# Side-chain swaps in a minibinder against a bacterial DUF6876 domain-containing protein

A tryptophan on a helix marks the modelled binding site of the target, a bacterial DUF6876 domain-containing protein. The site also takes in further helical surface, part of a strand, and a loop bearing leucine, phenylalanine and arginine. All structures and binding effects described here are computed, and none is measured.

Target sequence: MCDNNQRRQEIEANLSQFCGSTTFYRHPLFRGFLYTEGVQYLAEAAEAYWLIDCILSHQINPKVKNNPDLQEFQLWQLVVSEDQTAVLTCLRDTDDPVLSQEIGYTDFCLPEISFYLCNKTLMLKSEY

Starting binder, 80 residues: NNVYSKMTYDKDKDEILLELAEDKYNYFIIRVKLKDGVAYYEILLSSGALVYYEVEDSNVEEAKKLLEDFIEYIIEDNNQ

Here is the predicted structure of the unmutated complex.
Amino acid sequence: MCDNNQRRQEIEANLSQFCGSTTFYRHPLFRGFLYTEGVQYLAEAAEAYWLIDCILSHQINPKVKNNPDLQEFQLWQLVVSEDQTAVLTCLRDTDDPVLSQEIGYTDFCLPEISFYLCNKTLMLKSEY
Amino acid sequence: NNVYSKMTYDKDKDEILLELAEDKYNYFIIRVKLKDGVAYYEILLSSGALVYYEVEDSNVEEAKKLLEDFIEYIIEDNNQ
């Protein structure tokens, strides 16, 4: 949970403004991947570059790499609990999880956030 | 496009260590422990990201291959 309700509220308000992207950012380590203006904003404002890195690191996991549906489309969801633990989940579709990873501690300030990964481009749901 | 990489195998621990670095701010440390035919991966990135997963029915040779594929995954498709 966020230590600053004002920061969380500001981020939530600003996230609604990202409905598409004209600028794309190349990931400095996973150079085959791009992310949108909305994802860049979130990573900066919520100090969440680690979350992008977690998602992209999982792409070589055989459970992801060898699933042909996941090569077309992935839903990634982070859910943060009140005790500051979290679960990051990869899904083929709503209610169809493929894998999850527990996170023992995070100070990520939103209670949840979702991304789509399509054609090696990571985006907010609102930018799809 | 200059990626430092160093892969070592410690047979006493049955562990592979892969260090990958673009520079001092952009790096990975990947540790793979092999136990009872399962490969346990731990990936630590400079951003503080920690990723772990398991690959069943694995061995040292298959784990090294997955790590070599991971190195290529970092490097762009066009060879330097």

The binder meets the target mainly through its strands and one helix. Strand 5 lies along the target from W50 to P62, strand 3 rests on target L29 and F30, and the binder helix reaches from that loop to target I60 and K65. Every swap is in the binder. Each mutant is built from the best design so far, the incumbent, and compared with it, and swaps are carried forward only where stated.

1. N1->E changes the binder's first residue, which only grazes target R31. Predicted binding is essentially unchanged. The glutamate finds no lasting partner, perhaps because the chain end is too mobile to hold a salt bridge.

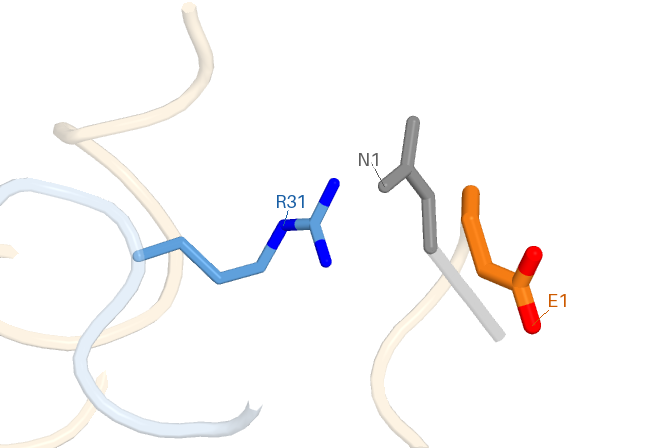
N1->E beside target R31, with the old side chain gray, the new one orange and target residues blue, as in all close-ups. Each close-up shows one of several predicted models, with close polar atoms joined by dashes; the text goes by what most predictions agree on, which may be fewer bonds.

2. Y53->F removes the hydroxyl from a strand 5 tyrosine that rests against target N61. The mutant is predicted to bind better and becomes the incumbent. The phenylalanine touches target I60 as well as N61; elsewhere, binder I43 meets target S57 and binder D77 forms a salt bridge with target R26. A wholly nonpolar ring probably suits the surface beside the isoleucine better than one with a hydroxyl to satisfy.

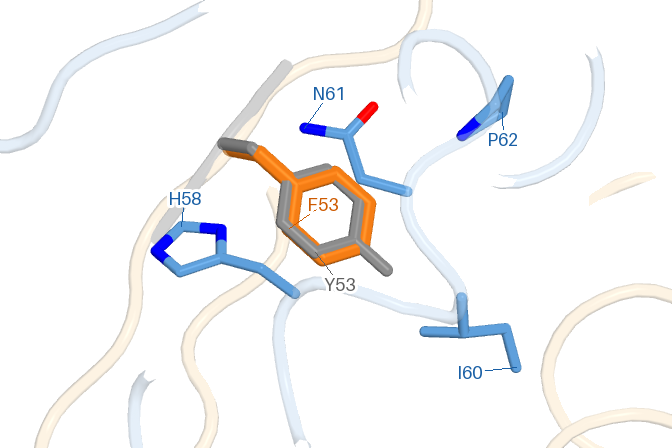
Y53->F with target H58, I60, N61 and P62.

3. Y27->E replaces a strand 3 tyrosine that is in marginal contact with target L29. The prediction is about level with the incumbent. The glutamate makes no steady contact, suggesting that this position contributes little to the interface.

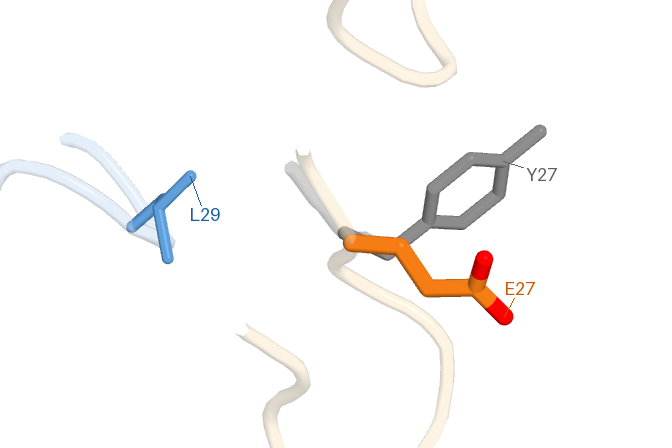
Y27->E near target L29.

4. I74->V shortens a residue of the binder helix that leans on target F30. The computed effect is neutral. Valine still reaches the same ring, so the extra carbon of isoleucine appears dispensable.

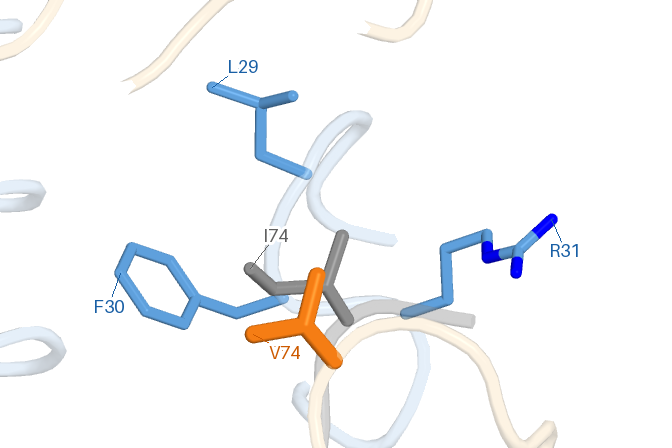
I74->V with target L29, F30 and R31.

5. L50->I alters a strand 5 residue whose backbone forms a hydrogen bond with target Q101. Binding is predicted to stay much the same. Isoleucine keeps the bond, as is reasonable for an interaction made by the main chain.

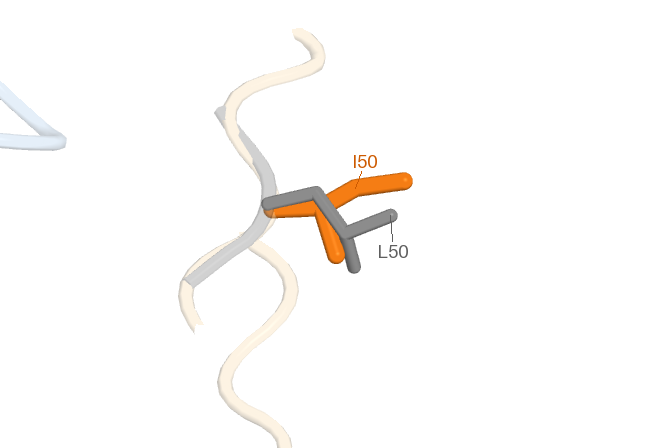
L50->I, with no target residue close enough to be drawn.

6. Y73->E puts an acid on the binder helix where a tyrosine lies against target K65. This mutant comes out ahead in the prediction, and the swap joins Y53->F in the incumbent. The glutamate forms a salt bridge with that lysine, and the pairing of charges is the likely benefit. Other contacts shift too: binder D23 pairs with target R31 and binder I43 moves from target S57 to I60, while the contacts of binder A49 with target W50 and binder L50 with target Q101 lapse.

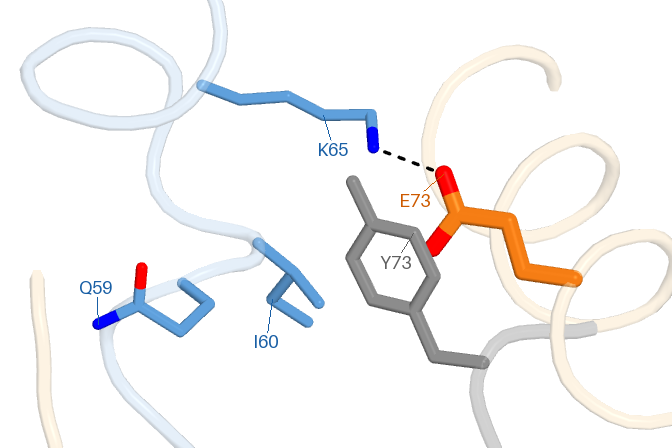
Y73->E with target Q59, I60 and K65.

7. L45->H exchanges a strand 4 leucine that touches target L29, F30 and D53. Neither version has a clear predicted advantage. Histidine keeps target F30 and D53 and adds a hydrogen bond to S57, but leaves L29, and binder E22 loses its hold on the target loop. The gains and losses may cancel.

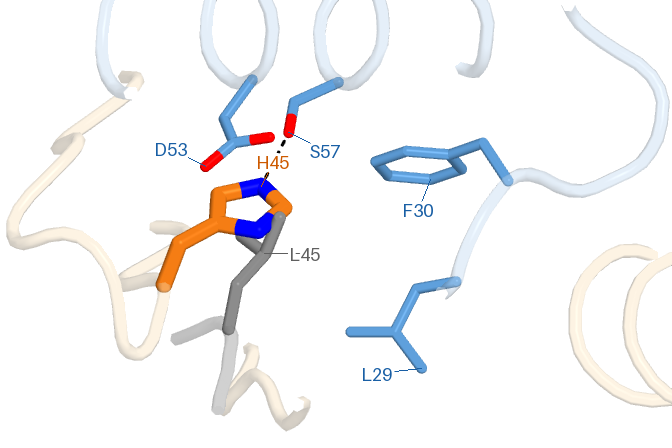
L45->H among target L29, F30, D53 and S57.

8. D23->L replaces the strand 2 aspartate that is paired with target R31. Predicted binding hardly moves. Leucine has no stable target contact, and the neighboring binder E22 also loses its salt bridge to the arginine. These charge pairs may be worth little, or restored contacts with target W50, S57 and Q101 may compensate.

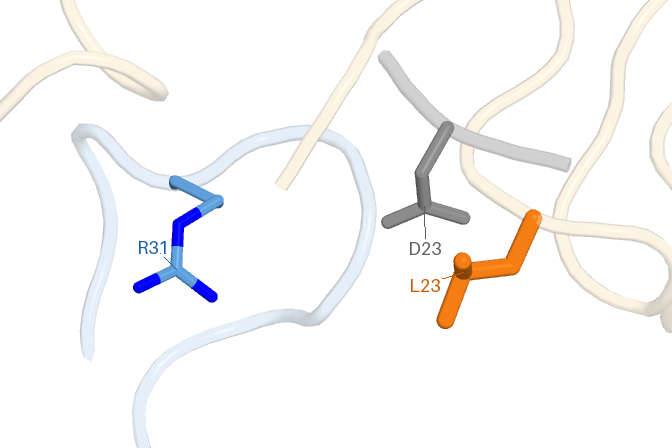
D23->L beside target R31.

9. V51->L/L66->K changes a strand 5 valine seated against target C54, S57 and H58, together with a helix leucine that touches target I60 and P62. The predicted effect is strongly negative. The new leucine keeps the valine's partners, whereas the lysine retains target P62 but loses I60. A larger residue may crowd the target helix, or a charge may sit poorly on the nonpolar patch; the paired swaps do not separate these explanations.

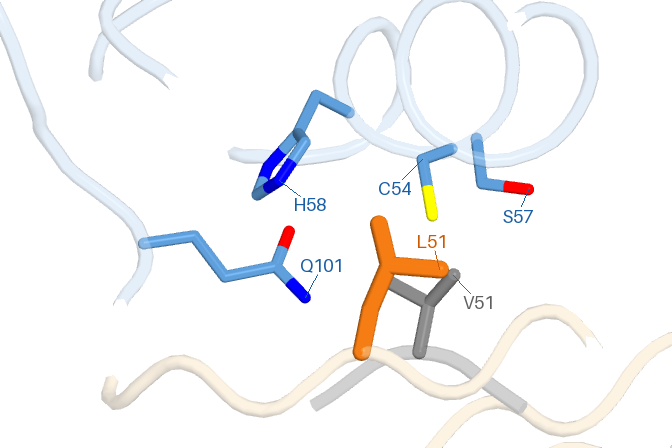
V51->L with target C54, S57, H58 and Q101.

10. N78->E replaces an asparagine near the end of the binder helix that is hydrogen-bonded to target R31. The swap is predicted to impair binding. Despite its complementary charge, glutamate only brushes the arginine, and the salt bridge from binder D23 also disappears. The longer side chain may be badly placed to reproduce the asparagine's bond.

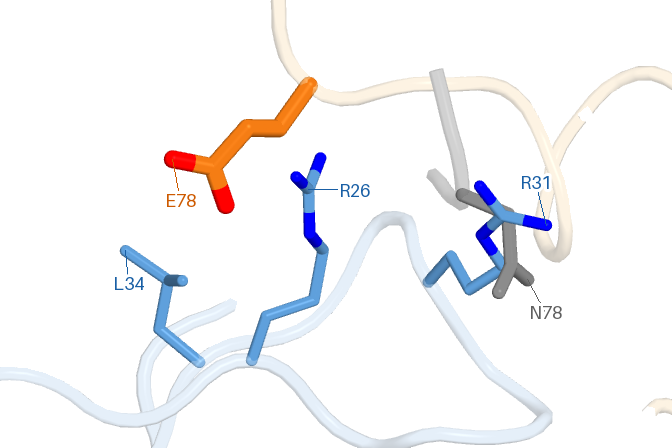
N78->E with target R26, R31 and L34, the old binder laid onto the new pose.

11. E73->D shortens the acid that pairs with target K65. The mutant roughly ties with the incumbent in the prediction. Aspartate preserves the salt bridge, which suggests that charge matters more here than reach.

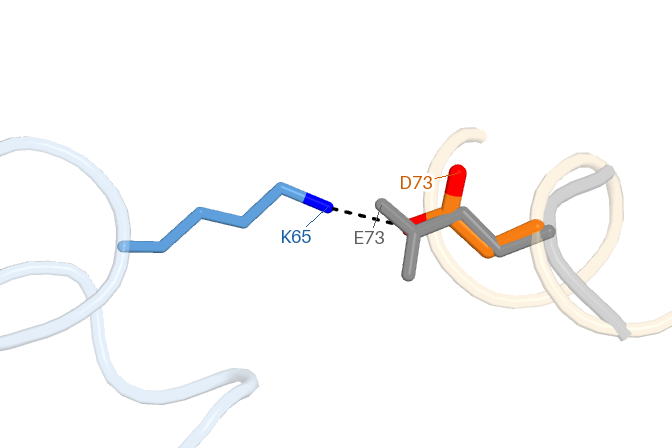
E73->D beside target K65.

12. D77->H changes a binder helix residue that touches target R31 and G32 and forms a hydrogen bond with the latter's backbone. No clear change in binding is computed. Histidine stays against both residues and makes a backbone hydrogen bond to target R26, so one polar contact may stand in for another.

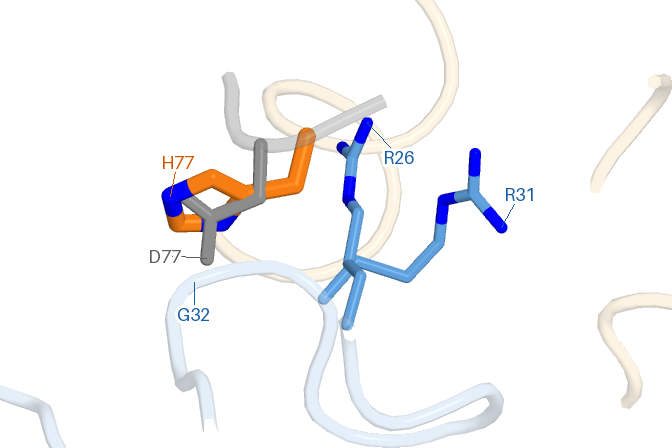
D77->H with target R26, R31 and G32.

13. D12->K reverses the charge of a binder loop residue that has no persistent contact with the target. The predicted effect is negligible. Lysine likewise finds no partner, and the position is probably too remote for its charge to matter.

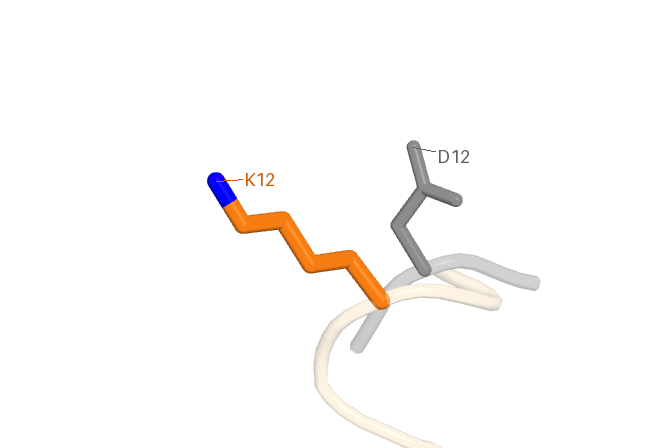
D12->K, with no target residue near enough to be shown.

14. Y27->V/F53->Q replaces both the tyrosine that skims target L29 and the phenylalanine that now lies against target H58, I60 and N61. The mutant comes out far behind in the prediction. Valine makes no steady contact; glutamine keeps target N61 and bonds to the backbone of S57, but gives up H58 and I60. Since binder position 27 tolerates glutamate, the loss of nonpolar contact at 53 is the likelier cause, although neither swap is tested alone.

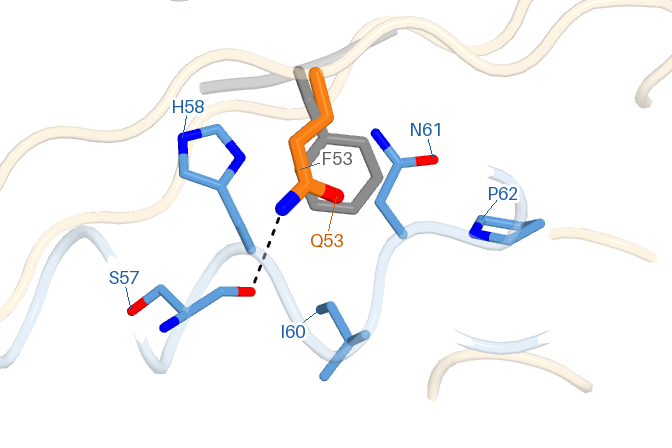
F53->Q with target S57, H58, I60, N61 and P62.

15. D23->S/F53->M changes the aspartate bridged to target R31 and the ring that touches target H58, I60 and N61. Predicted binding is on a par with the incumbent. Serine lets go of the arginine, while methionine maintains contact with target I60 and N61. A flexible nonpolar chain seems able to substitute for the ring, at least in this combination.

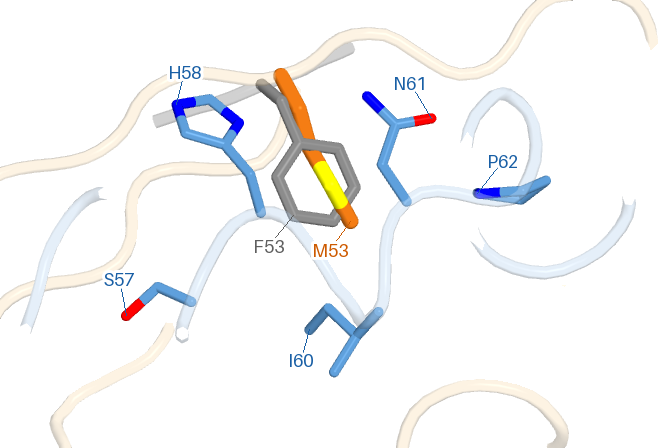
F53->M with target S57, H58, I60, N61 and P62.

16. E22->V/L45->T alters a strand 2 glutamate that touches target L29 and forms a salt bridge with R31, along with the leucine set against target L29, F30 and D53. The pair is computed to be favorable, and both swaps enter the incumbent. Both new residues touch target L29, and threonine also forms a hydrogen bond with target D53. The salt bridges to target R31 go, while binder I43, S47 and A49 gain contact with target S57, Y49 and W50, respectively. A hydroxyl beside the aspartate and a nonpolar group beside the leucine are both plausible benefits, but neither swap can be credited separately.

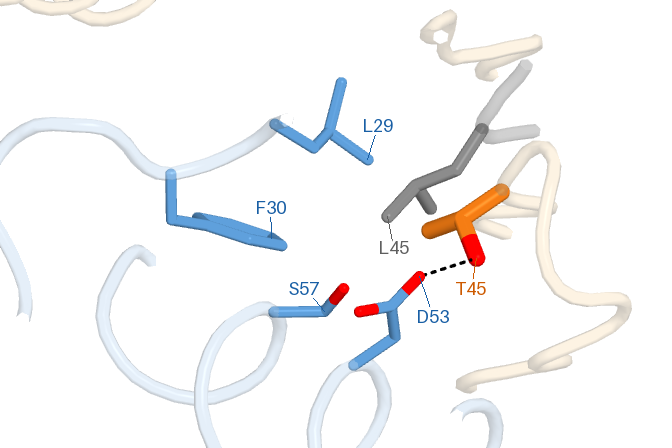
L45->T among target L29, F30, D53 and S57.

17. A49->I enlarges a strand 5 alanine that sits against target W50, D53 and C54. The mutant is predicted to bind worse. Isoleucine touches the same residues, so its own contacts do not explain the result. Binder S47 parts from target Y49 and binder L66 from target I60, which could mean that the added bulk shifts the fit.

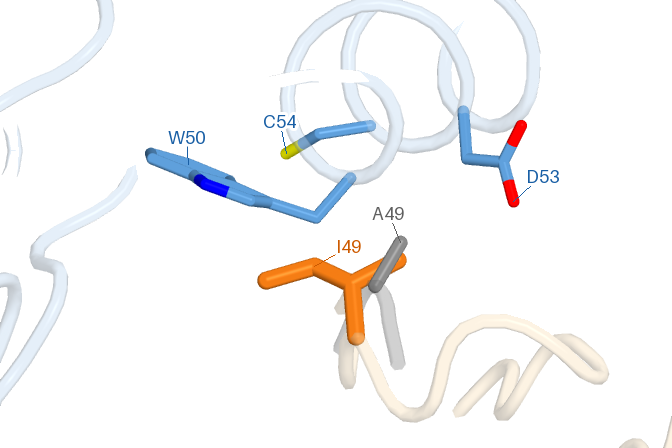
A49->I with target W50, D53 and C54.

18. L66->M exchanges the helix leucine that rests on target I60 and P62. The prediction shows little difference. Methionine reaches both residues, consistent with a patch that accepts nonpolar side chains of similar size.

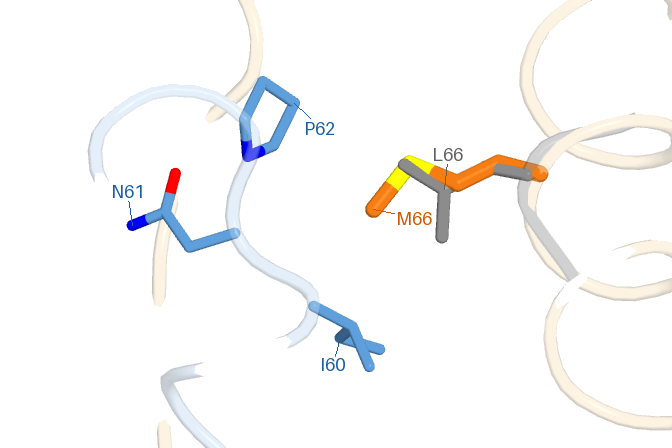
L66->M with target I60, N61 and P62.

19. F28->I replaces a strand 3 ring in contact with target L29 and F30. Computed binding holds about steady. Isoleucine keeps both partners, so nonpolar contact appears sufficient without an aromatic ring.

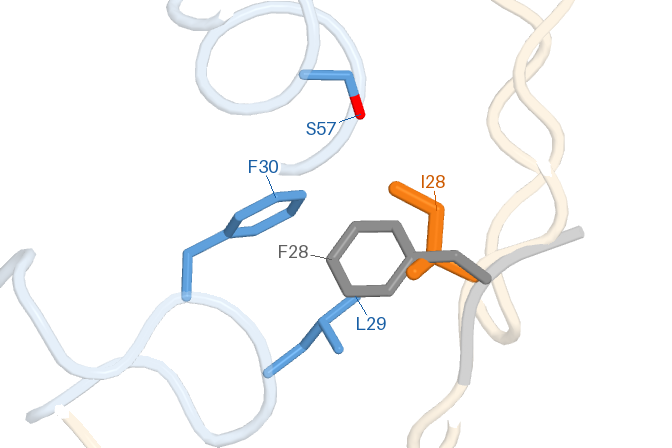
F28->I with target L29, F30 and S57.

The best design overall is mutant 16, which carries E22->V/L45->T/Y53->F/Y73->E. It is predicted to bind far better than the starting binder, and its interface is modelled with confidence.

Final sequence: NNVYSKMTYDKDKDEILLELAVDKYNYFIIRVKLKDGVAYYEILTSSGALVYFEVEDSNVEEAKKLLEDFIEEIIEDNNQ

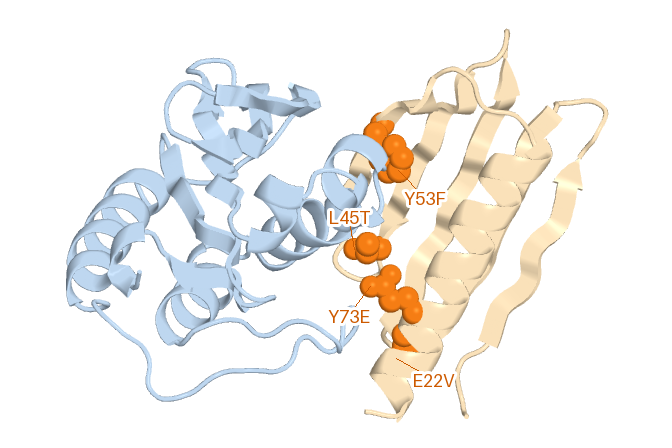
The whole final complex, with the target pale blue, the binder pale orange and the side chains that differ from the start as orange spheres.

Against this target, the predictions favor nonpolar cover for two patches. At target I60 and P62, binder position 53 does best with phenylalanine, with methionine tolerated in a paired swap, and position 66 takes leucine or methionine. At target L29 and F30, binder position 28 accepts phenylalanine or isoleucine. Between the patches, compact residues suit the face of the target helix: alanine at binder position 49 and, less certainly, valine at 51.

The favored polar groups are an acid of either length at binder position 73, facing target K65, and asparagine at 78, beside target R31. Threonine at binder position 45, bonded to target D53, is favored in combination with valine at 22. The predictions argue against bulk at binder position 49 and glutamate at 78 and, on the evidence of paired swaps, against glutamine at 53 or leucine at 51 together with lysine at 66. They show little need to preserve salt bridges to target R31, and no gain from the charges tried at the outlying binder positions 1, 12 and 27.